Client: The target is the bacterial crossover junction endodeoxyribonuclease RuvC.

Target sequence: MIIFGIDPGIAIVGYGVVEYKGNKFKVIDYGAITTEPKNTFPERLKMVYDELTFLLDKYNPDSVAIEELFFNKNAKTAISVGQARGVQLLAAINKGLPIYEYTPLQVKQGVVGYGRAEKRQVQEMVKLILGLSKVPKPDDVADALAVAICHAHSGNFKNMFKVR

Starting minibinder: MTMEEFLQFRKDHALSTVPEENREKVTALRAELFEQMEADRKAAAGSGELQRELDEAVDFFFN

Computed backbone of the complex, before any changes:
Amino acid sequence: MIIFGIDPGIAIVGYGVVEYKGNKFKVIDYGAITTEPKNTFPERLKMVYDELTFLLDKYNPDSVAIEELFFNKNAKTAISVGQARGVQLLAAINKGLPIYEYTPLQVKQGVVGYGRAEKRQVQEMVKLILGLSKVPKPDDVADALAVAICHAHSGNFKNMFKVR
Amino acid sequence: MTMEEFLQFRKDHALSTVPEENREKVTALRAELFEQMEADRKAAAGSGELQRELDEAVDFFFN
């Protein structure tokens, strides 16, 4: 099973592509989609859509796993990331891919088994599980890989997380 | 998480899925997380919210 994990954003969108087969992970690729404030917000949304579409075509995953937005006090930032996340969902559904979403707590539970784990503990576990030489940077990349691992660990319970 | 729940989680995510050179580090990190979880569970004895979160994690991944 090939999983495409996404850490939503606009300036930086983390992605991780892993194969989970026979209780073993294989890293296929990972990286970040970046956009710059010199472009307008609609232009940045289009750049994210186009690049994500290219990556989904390139890797042809069996499923997309994306992190749910966590509410915070900065409503403008939350709205803009929500709009970008909607564009990312659109790219996935246009490819006919099943989409699964996980809260930040569920991602931590899925990677390390404890929802109150620190980000550094989750990122270290990602490195160790995937056999990477270092925690990927920017942090958004490691976070996207964490989402993919979490989805692999959902196993027979994955339908509970399917986006409706 | 109890020791039984932690051992069940380890069974579901067997060390054989982790590259051999990293298995000792994963074991150490899991032990650190287990101690952290046990400390939080004891604190949660006076707080229903944390206890509920721990119960939900167990239900989510082991049932």
């Amino acid at each position: 099973m090939i999983i495409f994990g996404i850490d939503p954003g606009i300036a930086i969108v983390g992605y991780g592509v892993v194969e989970y087969k026979g209780n073993k992970f294989k890293v296929i690729d990972y990286g970040a989609i970046t956009t710059e404030p010199k472009n307008t917000f609609p232009e940045r949304l289009k750049m994210v859509y186009d690049e994500l579409t290219f990556l989904l075509d390139k890797y042809n995953p069996d499923s997309v796993a994306i992190e749910e937005l966590f509410f915070n006090k900065n409503a403008k930032t939350a709205i803009s990331v929500g709009q970008a996340r909607g564009v990312q969902l659109l790219a996935a559904i246009n490819k006919g891919l099943p989409i699964y979403e996980y809260t930040p707590l569920q991602v931590k539970q899925g990677v390390v088994g404890y929802g109150r784990a620190e980000k550094r503990q989750v990122q270290e576990m990602v490195k160790l599980i995937l056999g990477l030489s270092k925690v990927p940077k920017p942090d958004d990349v490691a976070d996207a890989l964490a989402v993919a691992i979490c989805h692999a660990h959902s196993g027979n319970f994955k339908n509970m997380f399917k986006v409706r | 998480m109890t020791m039984e729940e932690f051992l069940q989680f380890r069974k579901d995510h067997a060390l054989s899925t982790v590259p051999e050179e990293n298995r000792e580090k994963v074991t150490a990190l899991r032990a650190e997380l287990f101690e952290q979880m046990e400390a939080d569970r004891k604190a949660a004895a006076g707080s229903g919210e944390l206890q509920r979160e721990l119960d939900e994690a167990v239900d989510f991944f082991f049932n």

Every structure and effect we discuss is a computed prediction, not a measurement.

Tell me whether F6Y+A57H affects predicted binding.

Consultant: It seems to: binding improves, and this design becomes the baseline. The binder's F6, in helix 1, has no steady contact, whereas Y6 lies against target S154, F157, M160 and F161. In the loop after helix 3, A57 only grazes target Q109, while H57 rests on target Y114. The binder also shifts, and neither swap can be credited alone.

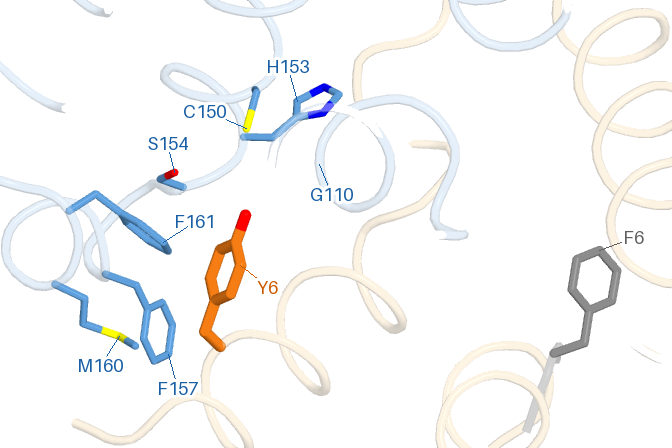
F6Y near target S154, F157, M160 and F161, with the old side chain gray, the new one orange and target residues blue. In every panel, a dashed line is a polar contact in that particular model; the description keeps to bonds found in a majority of the models.

Client: Up, down, or flat: what is the prediction for T17N?

Consultant: Flat, so the baseline stays. T17, in the binder's helix 1, touches target Y20, N23, F25 and H153. As the pose shifts, N17 keeps only the F25 contact and a hydrogen bond to H153. One small polar residue apparently stands in for another here.

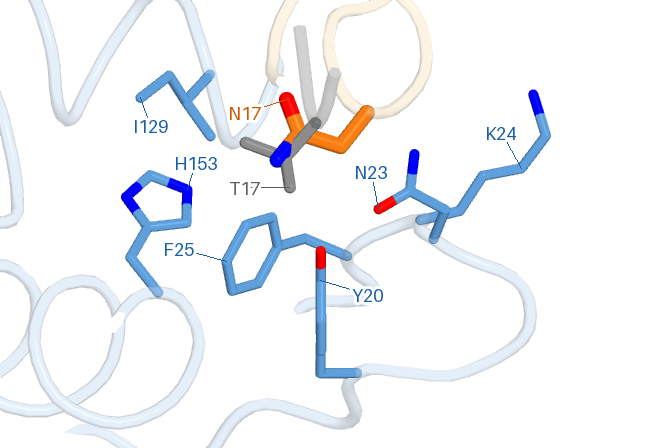
T17N with target Y20, N23, F25 and H153.

Client: In which direction does Y6F+E53D push predicted binding?

Consultant: Nowhere; the baseline holds. Without the hydroxyl, the binder's F6 still meets target S154, F157 and F161, though not M160. In helix 3, the shorter D53 preserves the salt bridge to target R116. Both swaps retain the essential chemistry, a ring and a negative charge, which may explain the tolerance.

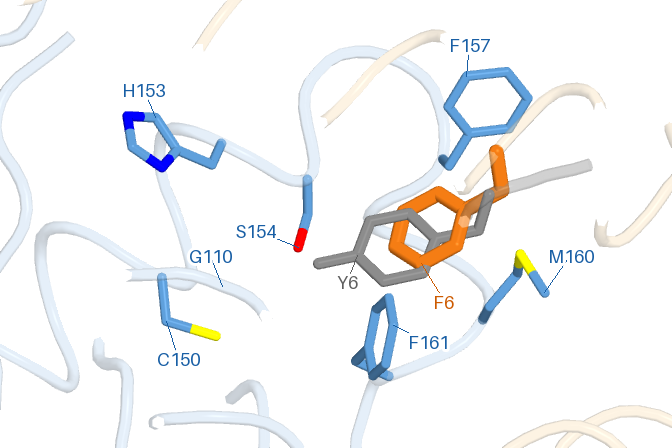
Y6F with target S154, F157, M160 and F161.

Client: What is the expected effect of Y6S on binding?

Consultant: Essentially none, and we keep Y6. The small serine gives up the ring's contacts, but the binder resettles, with its D12 and the backbone of its S16 hydrogen bonding to target Y20 and K24. Those bonds may compensate. The ring looks dispensable at this stage.

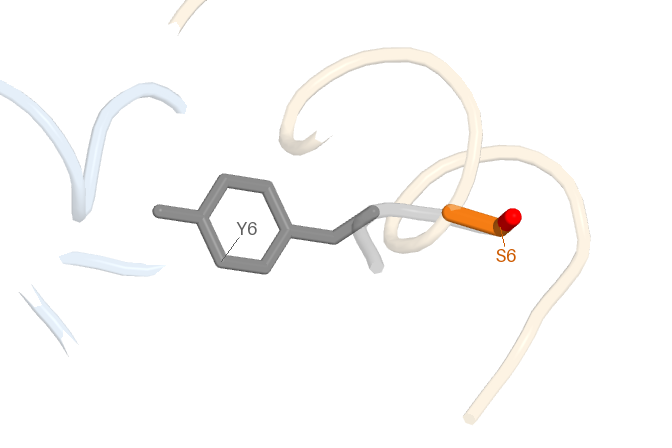
Y6S, with the old binder laid onto the new pose and no target residue near enough to draw.

Client: Is binding impaired by Q36A?

Consultant: Yes, in the prediction, so the swap is dropped. Q36, in the binder's helix 2, hydrogen bonds to target Q121. Alanine has neither the reach nor the amide for that and makes no lasting contact. I infer that this bond helps hold the helix against the target.

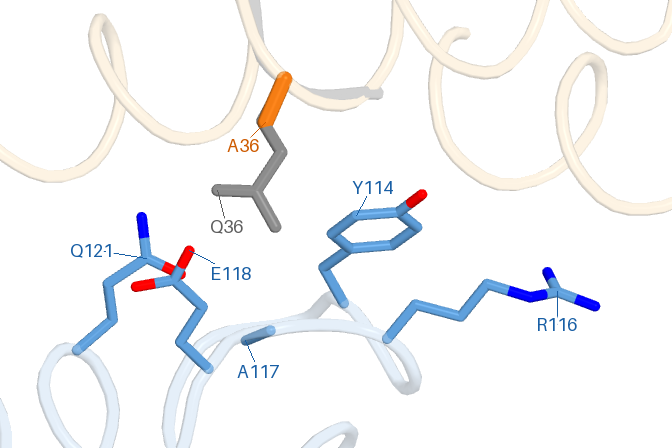
Q36A with target Y114, R116 and Q121.

Client: Tell me whether E32R changes modelled binding.

Consultant: It doesn't appear to, and the baseline stands. The binder's E32, a turn away from Q36, forms a salt bridge with target R120. R32 reverses the charge and loses steady contact. That bridge seems to contribute little, perhaps because water competes well for such charged groups.

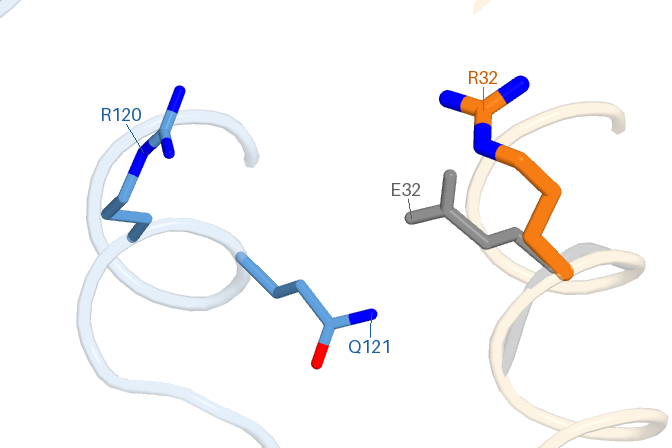
E32R with target R120 and Q121.

Client: Up, down, or flat for predicted binding with R30F?

Consultant: Up, giving a new baseline. In the binder's helix 2, R30 only brushes target V112 and M125, whereas F30 settles against both. A nonpolar ring plausibly suits those greasy side chains better than a charged group does. The pose also moves, bringing binder Y6 and L7 onto target G113.

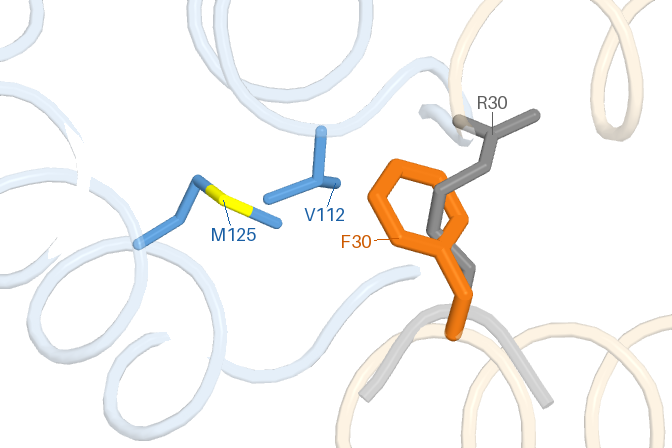
R30F with target V112 and M125.

Client: Which way does T17N push predicted binding on this baseline?

Consultant: Neither way, so T17 stays. The binder's threonine now just skims target N23 and K24. Asparagine sits more closely against N23, and binder F61 picks up target C150, but these additions bring no clear benefit.

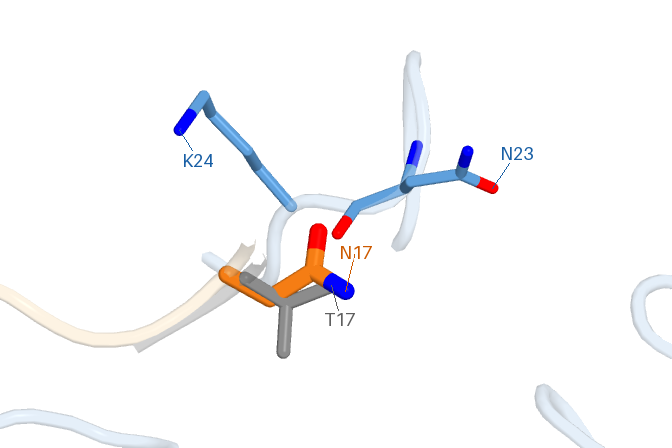
T17N with target N23 and K24.

Client: What effect should I expect from L29Q+E53R?

Consultant: It is expected to diminish binding greatly, and both swaps are dropped. L29, in the binder's helix 2, nestles against target Q121, E124 and M125, while the polar Q29 merely grazes E124 and L128. Binder E53 touches target L105 and pairs with R116, but R53 loses both, possibly repelled by the like charge. The pose shifts too. Lost nonpolar packing, charge reversal or both could be responsible.

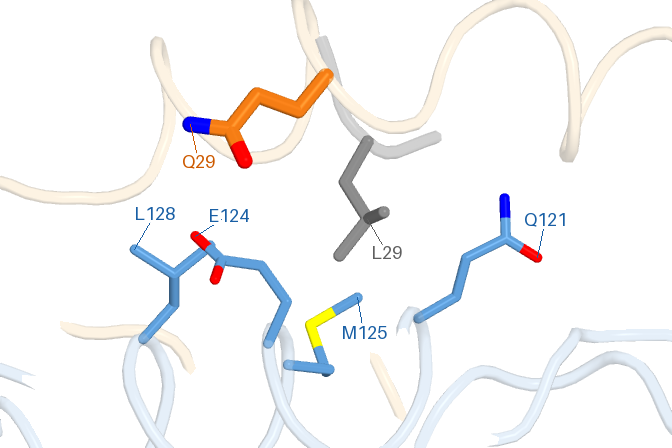
L29Q with target Q121, E124, M125 and L128.

Client: Is predicted binding impaired by F62W?

Consultant: Not at all; it's enhanced, and W62 joins the baseline. In the binder's final loop, F62 leans on target F161, whereas W62 lies against F157. The broader ring may cover this aromatic patch better. Meanwhile, binder R10 trades hydrogen bonds to the backbone of target Q109 and G110 for contact with V112 and H153, so the benefit may not be purely local.

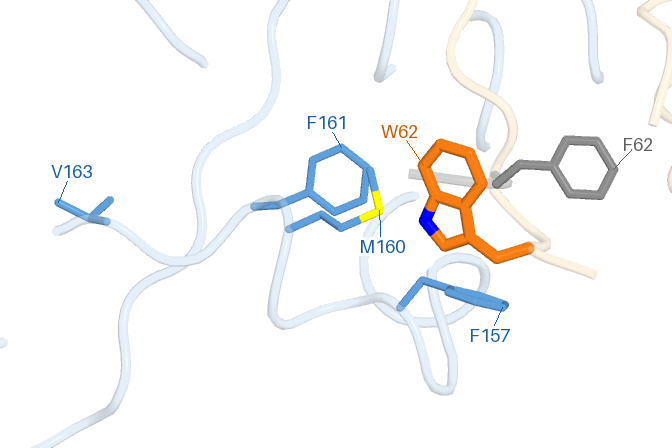
F62W with target F157, M160 and F161.

Client: Tell me whether R10H+L33G affects predicted binding.

Consultant: It seems to: binding weakens sharply, so the baseline remains. From the binder's helix 1, R10 reaches target V112 and G113 and hydrogen bonds to H153. The shorter H10 meets only G110. In helix 2, binder L33 covers target V112 and A117, while G33 hardly reaches Y114 and Q121. The pose moves, and glycine may also loosen the helix. Both swaps uncover V112, but I can't divide the blame.

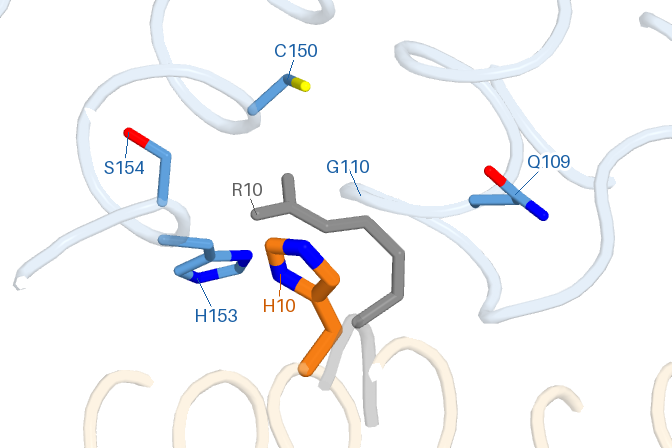
R10H with target Q109, G110 and H153, the old binder laid onto the new pose.

Client: Up, down, or flat: what is predicted for T17N with W62 in place?

Consultant: Down, so it isn't kept. The binder's T17 rests on target K24, while N17 instead hydrogen bonds to H153 and to N23, including its backbone. The contacts don't readily explain the decline. A swap tolerated on earlier baselines can cost something on another, even while adding hydrogen bonds.

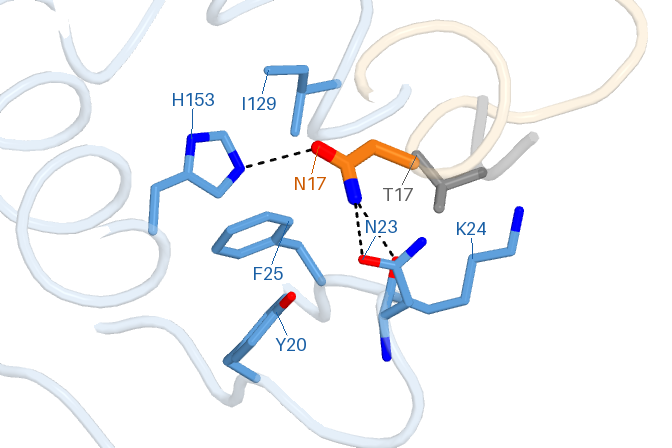
T17N with target N23, K24 and H153.

Client: In which direction does L7E push modelled binding?

Consultant: Steeply downward, and L7 stays. This leucine in the binder's helix 1 lies over target G113, while glutamate finds no stable partner. Nearby, binder R10 loses target V112 and its hydrogen bond to H153. Glycine leaves the backbone exposed, a surface that probably suits a nonpolar cover better than a charge that needs water.

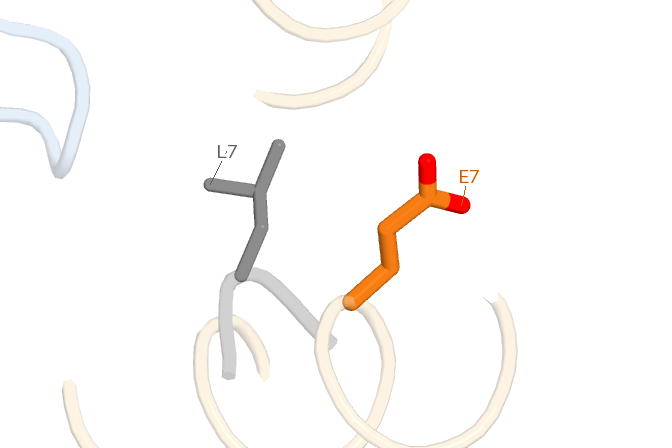
L7E, with the old binder laid onto the new pose and no target residue near enough to draw.

Client: What is the expected effect of L7M+L50I?

Consultant: Diminished binding, so neither is carried forward. The binder's M7 keeps target G113 and adds Y114, and I50, in helix 3, touches target R116 just as L50 does. However, binder Y6 loses target Q109, and binder R10 loses V112. Side chain shape may matter as well as greasiness, though neither swap is isolated.

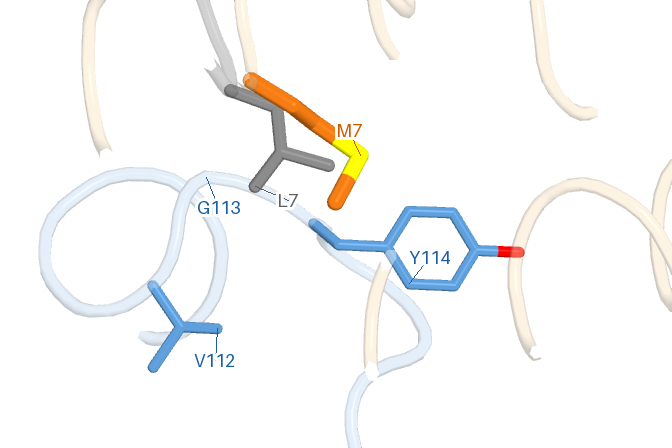
L7M with target V112, G113 and Y114.

Client: Is binding impaired by V18I+L50Y?

Consultant: Yes, it is predicted to be, and the baseline is unchanged. In the loop after the binder's helix 1, I18 meets target I129 as V18 does. Binder Y50 keeps target R116 and adds a hydrogen bond to Y114. Yet binder R10 trades its packing against target V112 and H153 for backbone hydrogen bonds. That rearrangement might be the cost, but I can't assign it to either swap.

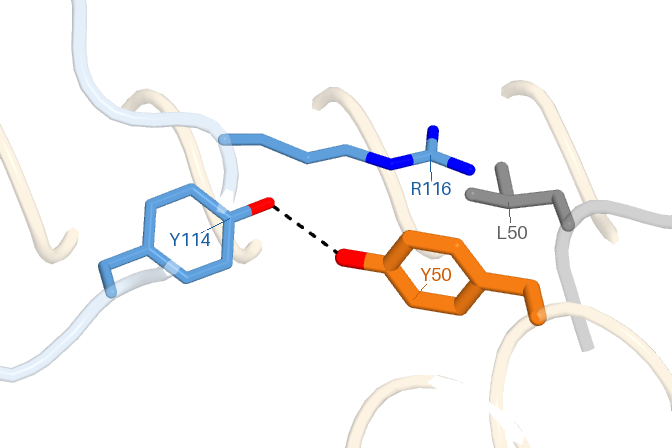
L50Y with target Y114 and R116, the old binder laid onto the new pose.

Client: Tell me whether W62V affects predicted binding.

Consultant: It seems to: binding weakens, so we keep W62. The binder's tryptophan reaches target F157, while valine makes no persistent contact. With tryptophan also ahead of phenylalanine, this position appears to reward a large aromatic surface.

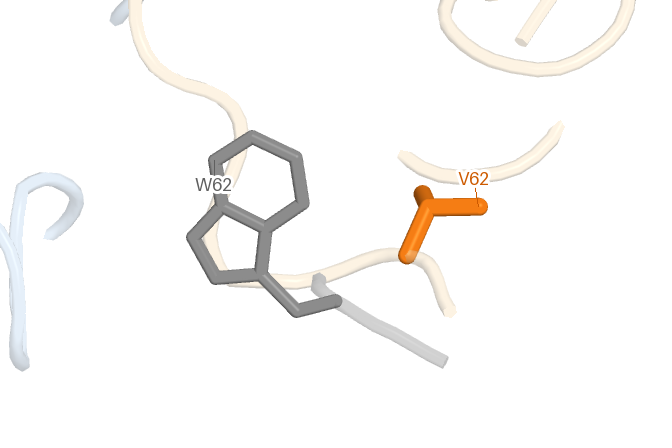
W62V, with the old binder laid onto the new pose and no target residue near enough to draw.

Client: Up, down, or flat: what is the prediction for K25R?

Consultant: Flat, and the baseline stays. K25, in the binder's helix 2, touches target L128 and sits near the like charge of K127. R25 keeps the L128 contact and forms a salt bridge with target E124. The pairing looks more favorable but brings no evident gain.

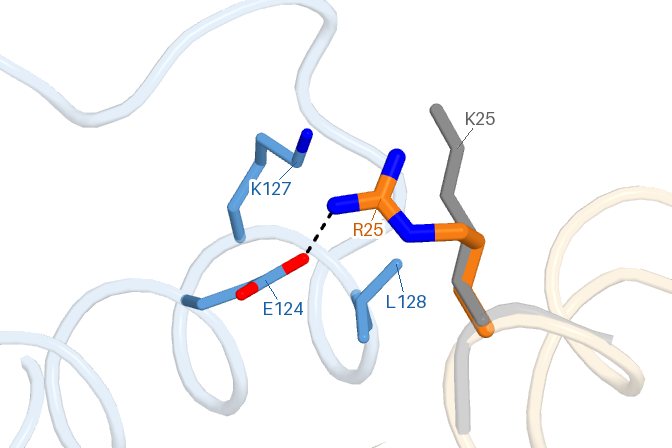
K25R with target E124, K127 and L128.

Client: Which design is best overall?

Consultant: The one carrying F6Y+R30F+A57H+F62W. It is predicted to bind far better than the start, with a confidently modelled interface.

Final sequence: MTMEEYLQFRKDHALSTVPEENREKVTALFAELFEQMEADRKAAAGSGELQRELDEHVDFFWN

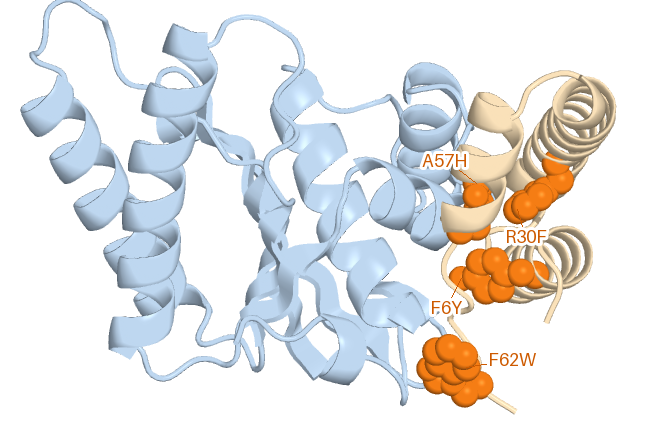
The final complex, with the target pale blue, the binder pale orange and the side chains that differ from the start as orange spheres.

Client: What does this target want from a binder?

Consultant: The predictions favor nonpolar cover on its surface around V112, G113 and M125, notably the binder's leucine at 7 and phenylalanine at 30. They also favor tryptophan at binder position 62, against target F157, and glutamine at 36, hydrogen bonding to target Q121.

Evidence from paired swaps is less certain. It supports keeping the binder's leucines at 29, 33 and 50, a long arginine at 10 reaching target H153, an acidic residue at 53 facing target R116, and histidine at 57 against target Y114. Binder positions 6, 25 and 32 look more forgiving on the baselines where they vary, and asparagine at 17 offers nothing over threonine.

The predictions argue against a negative charge at binder position 7, small side chains at 36 or 62, and the combinations L29Q+E53R and R10H+L33G. Above all, they favor preserving close nonpolar packing, since an extra hydrogen bond or salt bridge doesn't reliably help.